Side-chain swaps in a minibinder against a Bacillales SMI1/KNR4 family protein

The target is an SMI1/KNR4 family protein from Bacillales.

Target sequence: MNLENLELLFSIFHDGGVEDIRGTVDGIECTIDIMYLAELIKPQFRGIIVKLIYPAEMFLEDVDTSEIIRDFKELNKLDIEILKTHISEENVKVFCSINGGQSFGYLNVKASEIYIYDPERNPISLEGLKEICNHYWDDFSKRSR

Starting binder sequence: QKVKVERRTVASEEEAYRIAREISEKPPVTVKQMTDGNGVRRVFVLFDDGSPIPEVVVLQIAQ

Here is the predicted structure of the unmutated complex.
Amino acid sequence: MNLENLELLFSIFHDGGVEDIRGTVDGIECTIDIMYLAELIKPQFRGIIVKLIYPAEMFLEDVDTSEIIRDFKELNKLDIEILKTHISEENVKVFCSINGGQSFGYLNVKASEIYIYDPERNPISLEGLKEICNHYWDDFSKRSR
Amino acid sequence: QKVKVERRTVASEEEAYRIAREISEKPPVTVKQMTDGNGVRRVFVLFDDGSPIPEVVVLQIAQ
């Protein structure tokens, strides 16, 4: 697995909510609720679909209690919002708020391959998504001057 | 796991943003507000200084 691509992907999802996590026959799928980015693809879109191909993992470590949450149904009850992503010890770690900041955690992510889709299931390349993301933040910076 | 989390309770949204502005004068930060399922509002000050260890100040607004 290319750790740099996975880290890049979750860094692009800054301020996104992780929801609808589920197992599929060949991996793990979730939706990133990230309207400011998704609407640049198409105005009605609110999120982006991510598929992680096995061998793959997605689980959360609560930073206050050290509790490990692996059950997707339990993860989906948490209001997980992406704050900052980095690589640590050959893993991608996504620092998140949980339930509006009641607690914080690290969402640990691994995958052999990643696929990205819009809500209509059209594929999105990582490079294309990166370009959209860079354009958004460049424009935001200009407006904030 | 390494992370630096500081939590404070503040009396108002105005106080939360005043403290956030004071913090922002020194390092680059991201400031955001969230409300949990119980209606509790919090202002986060997330440090954006390139450190691999996340650092956040959580300013919880008293109900």

All structures and binding effects described here are computed, and confirming them would take experiments.

The first design carries p.Val3Pro, in a binder loop where valine rests against target Val63 and Phe95. The calculation favors the swap, and this design becomes the parent sequence for further changes. Pro3 keeps both contacts and adds target Tyr106, while binder Leu46 meets target Phe95. Binder Gln1 and Lys2 give up their packing and backbone hydrogen bond, respectively, with Tyr106. The proline ring may suit this aromatic patch, although with contacts traded in this way, its benefit could depend on the surrounding sequence.

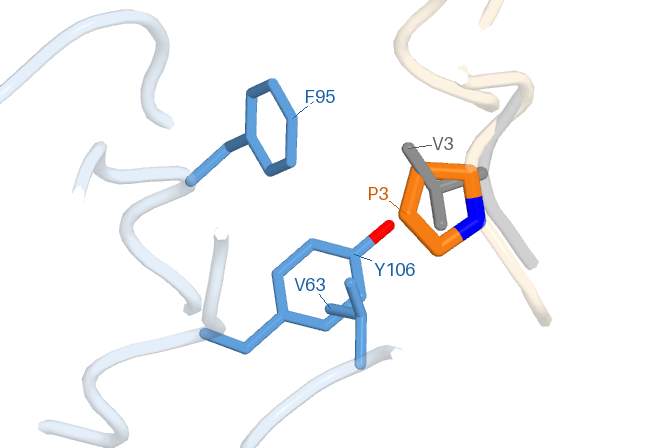
The p.Val3Pro swap beside target Val63, Phe95 and Tyr106, with the old side chain in gray, the new one in orange and target residues in blue. Dashes in these pictures mark polar contacts in a single prediction; the text follows the consensus of the predictions, so the two can differ.

In the binder's first strand, p.Val5Ile lengthens a side chain that lies against target Phe104. This design is favored and replaces the parent sequence. Ile5 has the same partner, so the extra carbon probably fills the space beside the aromatic ring more fully while preserving the branched shape that suits a strand.

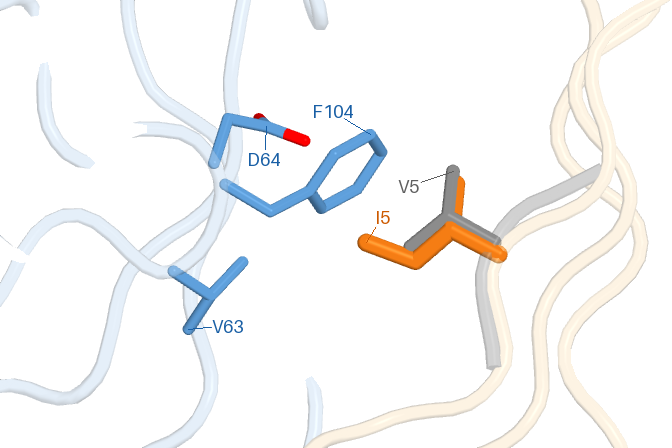
The p.Val5Ile swap with target Val63, Asp64 and Phe104.

The swap p.Val56Leu alters a fourth-strand residue in contact with target Phe95 and Phe104. The calculation shows no clear preference, and Val56 stays. Leucine touches the same rings, which suggests that valine already supplies the nonpolar surface this spot can use.

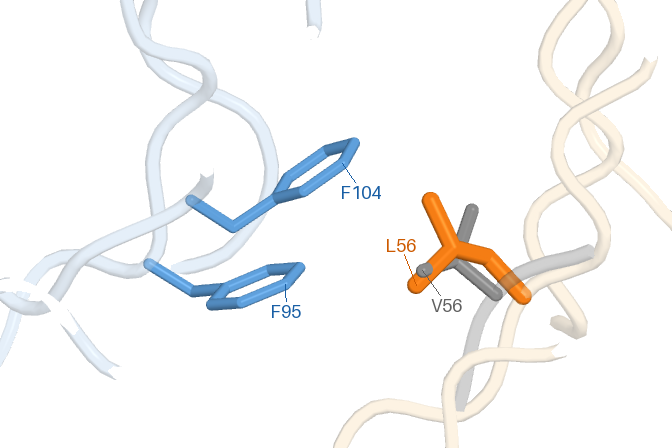
The p.Val56Leu swap with target Phe95 and Phe104.

In the third strand, p.Arg42Ser replaces an arginine that hydrogen-bonds to the backbone of target Gly100 and lies along Gly101 and Gln102. The design is disfavored, so Arg42 is retained. Serine makes no lasting contact with the target. It is probably too short to reach this glycine-rich loop, whose exposed backbone suits a long hydrogen-bond donor.

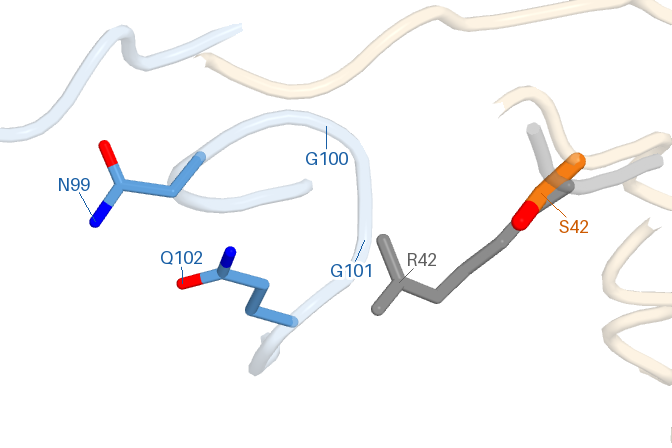
The p.Arg42Ser swap beside target Asn99, Gly100, Gly101 and Gln102.

The next design introduces p.Thr35Gln at a second-strand position with no consistent target contact. It is neither favored nor disfavored, and the parent sequence is unchanged. Gln35 only grazes target Gly100, apparently too lightly for the longer polar side chain to matter.

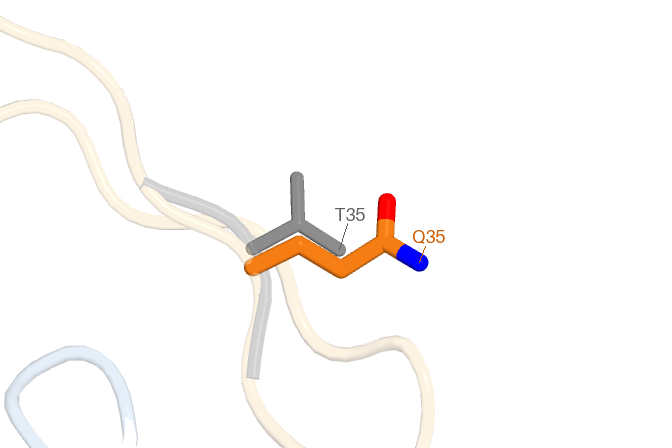
The p.Thr35Gln swap, with no target residue near enough to be drawn.

Another design combines p.Lys32Gly, p.Asp36Glu and p.Val58Leu. In the binder's second strand, Lys32 forms salt bridges with target Asp15 and Glu81 and touches Leu83, while binder Asp36 hydrogen-bonds to target Gln102. Val58, in the binder's fourth strand, meets target Phe104. The calculation disfavors the combination, and it is dropped. Gly32 loses the lysine's contacts, Glu36 keeps its hydrogen bond and adds target Asn99, and Leu58 adds target Gly101. Contacts also shift at binder Met34, Arg42 and Phe44. Removing the charge pairing and placing a flexible glycine in a strand are plausible costs, but no swap is tested separately.

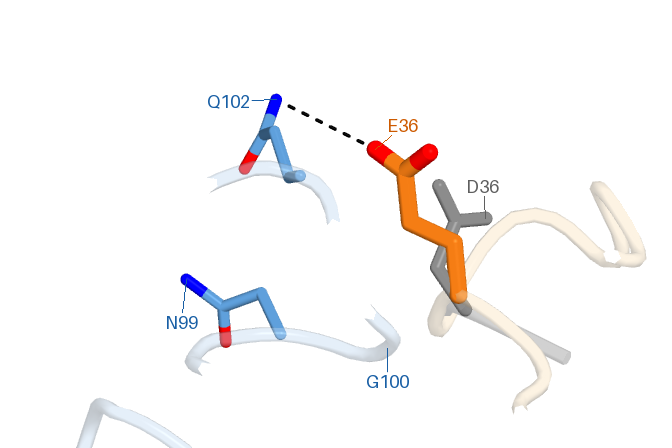
The p.Asp36Glu swap with target Asn99, Gly100 and Gln102.

The swaps p.Pro3Trp, p.Arg7Gln and p.Pro52His are made together. Binder Pro3 sits against target Val63, Phe95 and Tyr106, and binder Pro52, also in a loop, brushes target His86. From the binder's first strand, Arg7 forms a salt bridge with target Asp64, hydrogen-bonds to the backbone of Gly101 and Gln102, and touches Phe104. This design is strongly disfavored and is discarded. It cannot be placed reliably on the target, so its contacts offer no explanation. Tryptophan may be too bulky for the site, and glutamine lacks arginine's charge and reach, but the share of each swap is unknown.

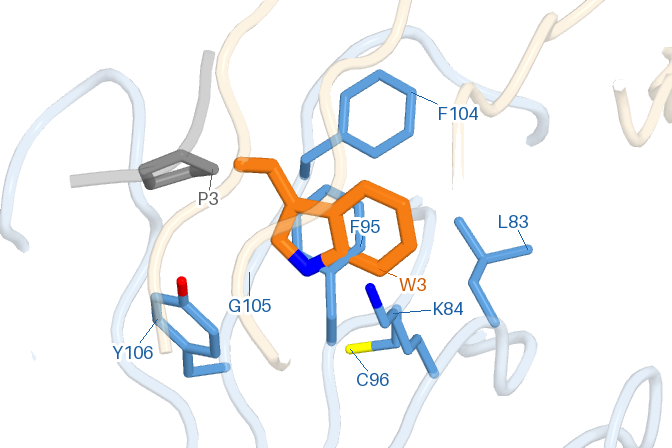
The p.Pro3Trp swap overlaid on the parent's pose, with target Leu83, Lys84, Phe95, Cys96, Phe104, Gly105 and Tyr106.

The following design contains p.Lys2Trp, p.Asn38Gln and p.Leu46Phe. In the binder's loops, Lys2 has no stable partner and Asn38 only skims target Gln102, while Leu46 in its third strand contacts target Leu83 and Phe95. The calculation disfavors this set by a wide margin, and the parent sequence stands. Trp2 reaches target Val63, Gln38 remains marginal, and Phe46 keeps target Phe95 but exchanges Leu83 for Lys84. Binder Lys32 also loses its contact with Leu83. The larger rings may disturb the fit around that target leucine, though these modest changes do not clearly account for so large a penalty.

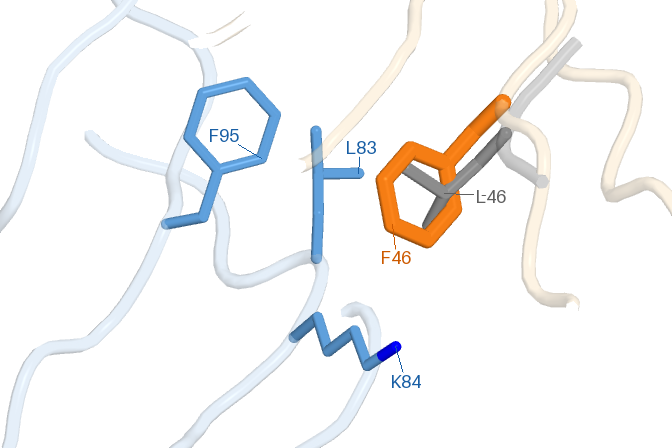
The p.Leu46Phe swap with target Leu83, Lys84 and Phe95.

Next, p.Asp36Ser is paired with p.Phe44Leu. Binder Asp36 hydrogen-bonds to target Gln102, and binder Phe44, in the third strand, lies against target Ser97, Gly101 and Phe104. The pair is favored, and both swaps enter the parent sequence. Ser36 now touches target Asn99, and Leu44 retains only Phe104. Binder Met34 gains target Ser97, and binder Gly37 forms a backbone hydrogen bond to Asn99. Smaller side chains may let this edge of the binder settle against the target loop, although this design alone cannot credit either swap.

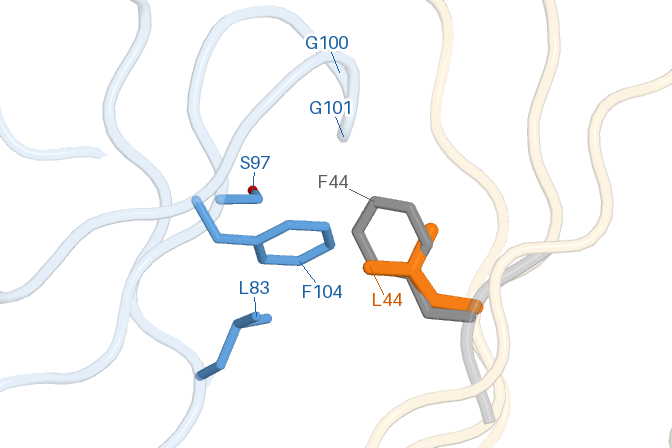
The p.Phe44Leu swap among target Leu83, Ser97, Gly100, Gly101 and Phe104.

A further design carries p.Leu44Pro, p.Ser51Ala and p.Pro54Ser. Binder Leu44 contacts target Phe104. In a binder loop, Ser51 makes a backbone hydrogen bond to target Lys84, and Pro54 rests on target Phe95 and Tyr106. The result is heavily disfavored, and none of the swaps is kept. The binder shifts on the target, bringing Pro44 to target Trp137 and leaving Ser54 without a steady partner, while Ala51 keeps the backbone bond. Binder Asp48, Pro52 and Ile53 gain contacts around target Lys84 and His86, but binder Lys32 and Met34 lose packing. Proline lacks a backbone amide hydrogen and may distort the third strand, and the loss of nonpolar contact at position 54 could add to the cost.

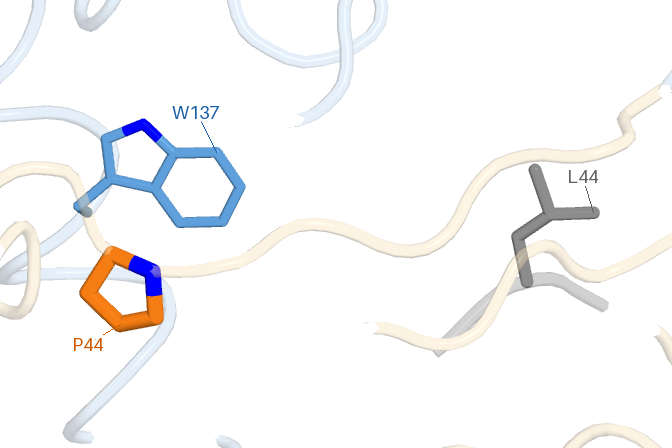
The p.Leu44Pro swap with target Trp137, showing the parent binder overlaid on the new pose.

The swaps p.Gln1Glu, p.Pro27Ala and p.Leu44Ile come as a group. Of the binder loop residues, Gln1 lightly touches target Tyr106 and Pro27 has no regular contact, while binder Leu44 meets target Phe104. The calculation favors this design, which becomes the parent sequence. Glu1 hydrogen-bonds to target Ser88 and makes a backbone hydrogen bond to Tyr106. Ala27 remains without a partner, and Ile44 keeps Phe104. The gain could come from the new terminal hydrogen bonds or from isoleucine's preference for strands, and an indirect effect of Ala27 is not excluded.

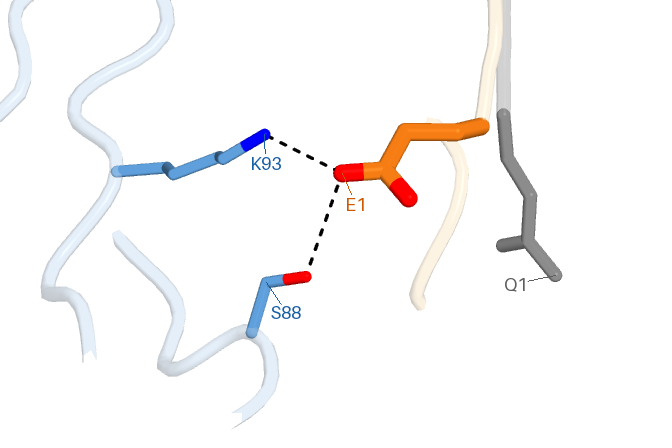
The p.Gln1Glu swap with target Ser88 and Lys93.

Another combination joins p.Lys32Met, p.Ser51Ala and p.Val56Arg. Binder Lys32 pairs with target Asp15 and Glu81 and touches Leu83, binder Ser51 has its backbone bond to target Lys84, and binder Val56 contacts target Phe95 and Phe104. The design is strongly disfavored and is set aside. No dependable binding arrangement emerges, so any reason rests on chemistry alone. Methionine cannot form the salt bridges, and arginine brings a bulky charged group to a nonpolar patch. Both designs that remove Lys32 are disfavored, but each includes other swaps.

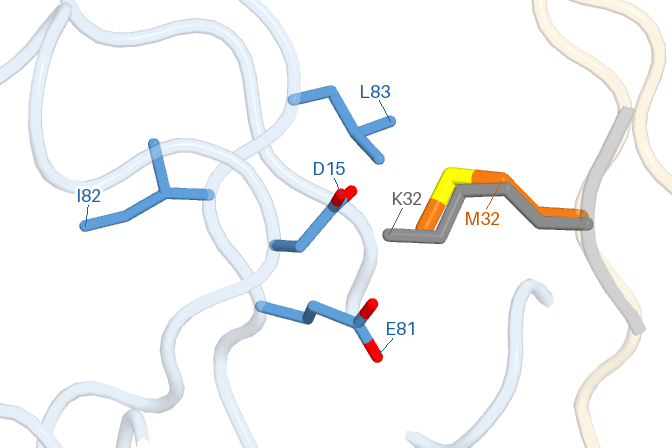
The p.Lys32Met swap overlaid on the parent's pose, with target Asp15, Glu81, Ile82 and Leu83.

On its own, p.Met34Ile changes a second-strand residue that touches target Ser97 and Gly100. The calculation disfavors it, and Met34 remains. Isoleucine keeps only Gly100, and the backbone hydrogen bond between binder Gly37 and target Asn99 disappears. Methionine's longer, flexible chain probably reaches across this surface in a way that a side chain branched near the backbone cannot.

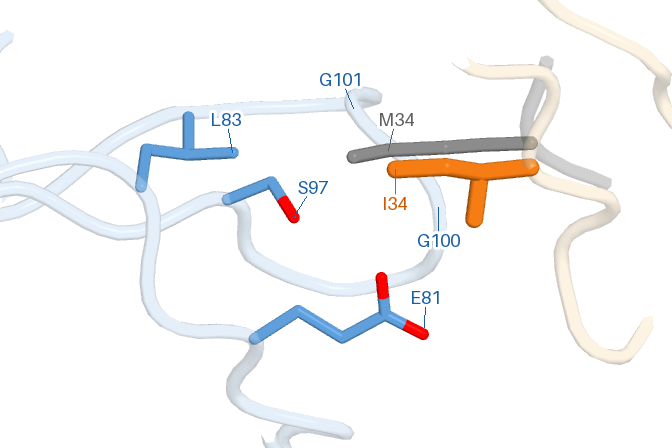
The p.Met34Ile swap with target Glu81, Leu83, Ser97, Gly100 and Gly101.

The swap p.Ser36Asp restores the starting residue where serine contacts target Asn99. The calculation rates the two about equally, so Ser36 is kept. Asp36 also touches Asn99, without recovering its earlier bond to target Gln102. This suggests that the gain from pairing p.Asp36Ser with p.Phe44Leu owes more to position 44, although the parent sequence has since changed.

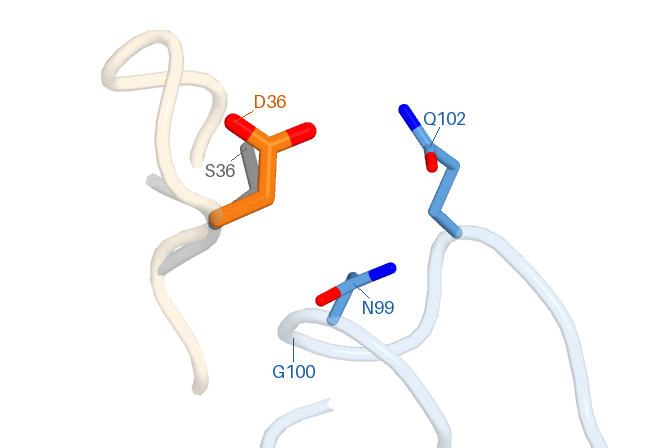
The p.Ser36Asp swap with target Asn99, Gly100 and Gln102.

A related design combines p.Thr35Gln, p.Ser36Asp and p.Gln60Glu. Binder Thr35 grazes target Gly100, binder Ser36 touches target Asn99, and Gln60 in the binder's fourth strand has no persistent contact. The set is neither favored nor disfavored and is not carried forward. Contacts at these positions are unchanged, consistent with peripheral sites that tolerate such polar swaps even when negative charge is added.

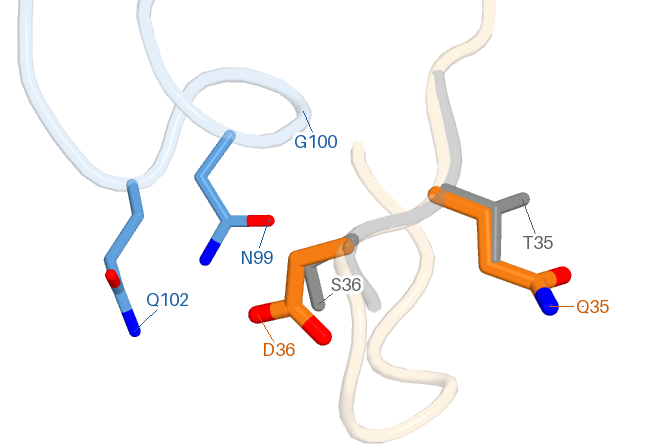
The p.Ser36Asp and p.Thr35Gln swaps with target Asn99, Gly100 and Gln102.

With p.Pro3Val, valine returns to the binder loop position where proline contacts target Val63, Phe95 and Tyr106. The calculation finds little difference, and Pro3 stays. Val3 loses Tyr106, but binder Glu1 now lies against that residue and binder Lys2 regains its backbone hydrogen bond to it. These contacts may compensate, so proline's earlier advantage appears to depend on context, possibly on the residue at position 1.

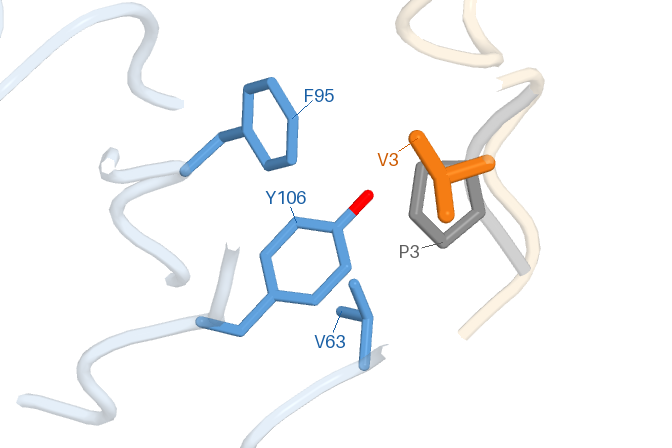
The p.Pro3Val swap with target Val63, Phe95 and Tyr106.

The best design overall carries p.Gln1Glu, p.Val3Pro, p.Val5Ile, p.Pro27Ala, p.Asp36Ser and p.Phe44Ile relative to the start. The calculation strongly favors it over the starting binder, and its interface is predicted with confidence.

Final binder sequence: EKPKIERRTVASEEEAYRIAREISEKAPVTVKQMTSGNGVRRVIVLFDDGSPIPEVVVLQIAQ

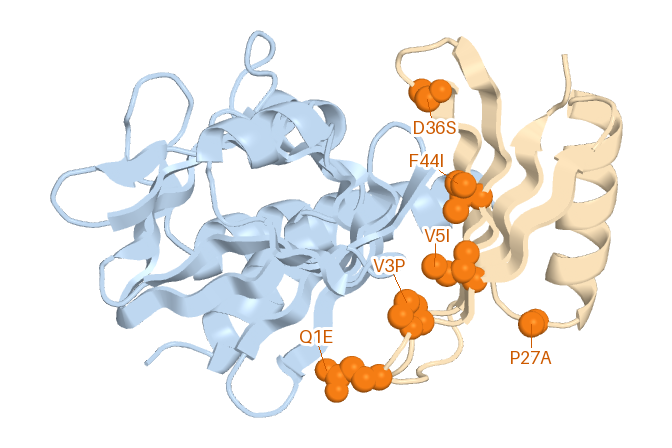
The whole final complex, with the target in pale blue, the binder in pale orange and side chains that differ from the start as orange spheres.

Against this target, the predictions favor a binder that covers target Phe95, Phe104 and Tyr106 with compact nonpolar side chains. Binder Ile5, Ile44, Val56 and Val58 gather around Phe104, binder Pro3 and Pro54 meet Phe95 and Tyr106, and binder Leu46 contacts target Leu83. Isoleucine is preferred to valine at binder position 5, and the favored designs replace phenylalanine with leucine or isoleucine at 44. Position 56 accepts valine or leucine, and position 3 accepts proline or valine in the final background.

Around this patch, the favored designs keep long, positively charged binder side chains: Arg7 for target Asp64, Lys32 for target Asp15 and Glu81, and both Arg7 and Arg42 for the target backbone from Gly100 to Gln102. Of these, only Arg42 is tested alone. Methionine is preferred to isoleucine at binder position 34, and binder Glu1, Gly37, Phe47 and Ser51 add backbone hydrogen bonds. Binder positions 35, 36 and 60 tolerate the polar swaps tried. The predictions argue against shortening Arg42 and, on the less certain evidence of combined swaps, against removing the charges at 7 and 32, placing large aromatics at 2, 3 or 46, putting proline at 44, or introducing polar or charged side chains at 54 and 56.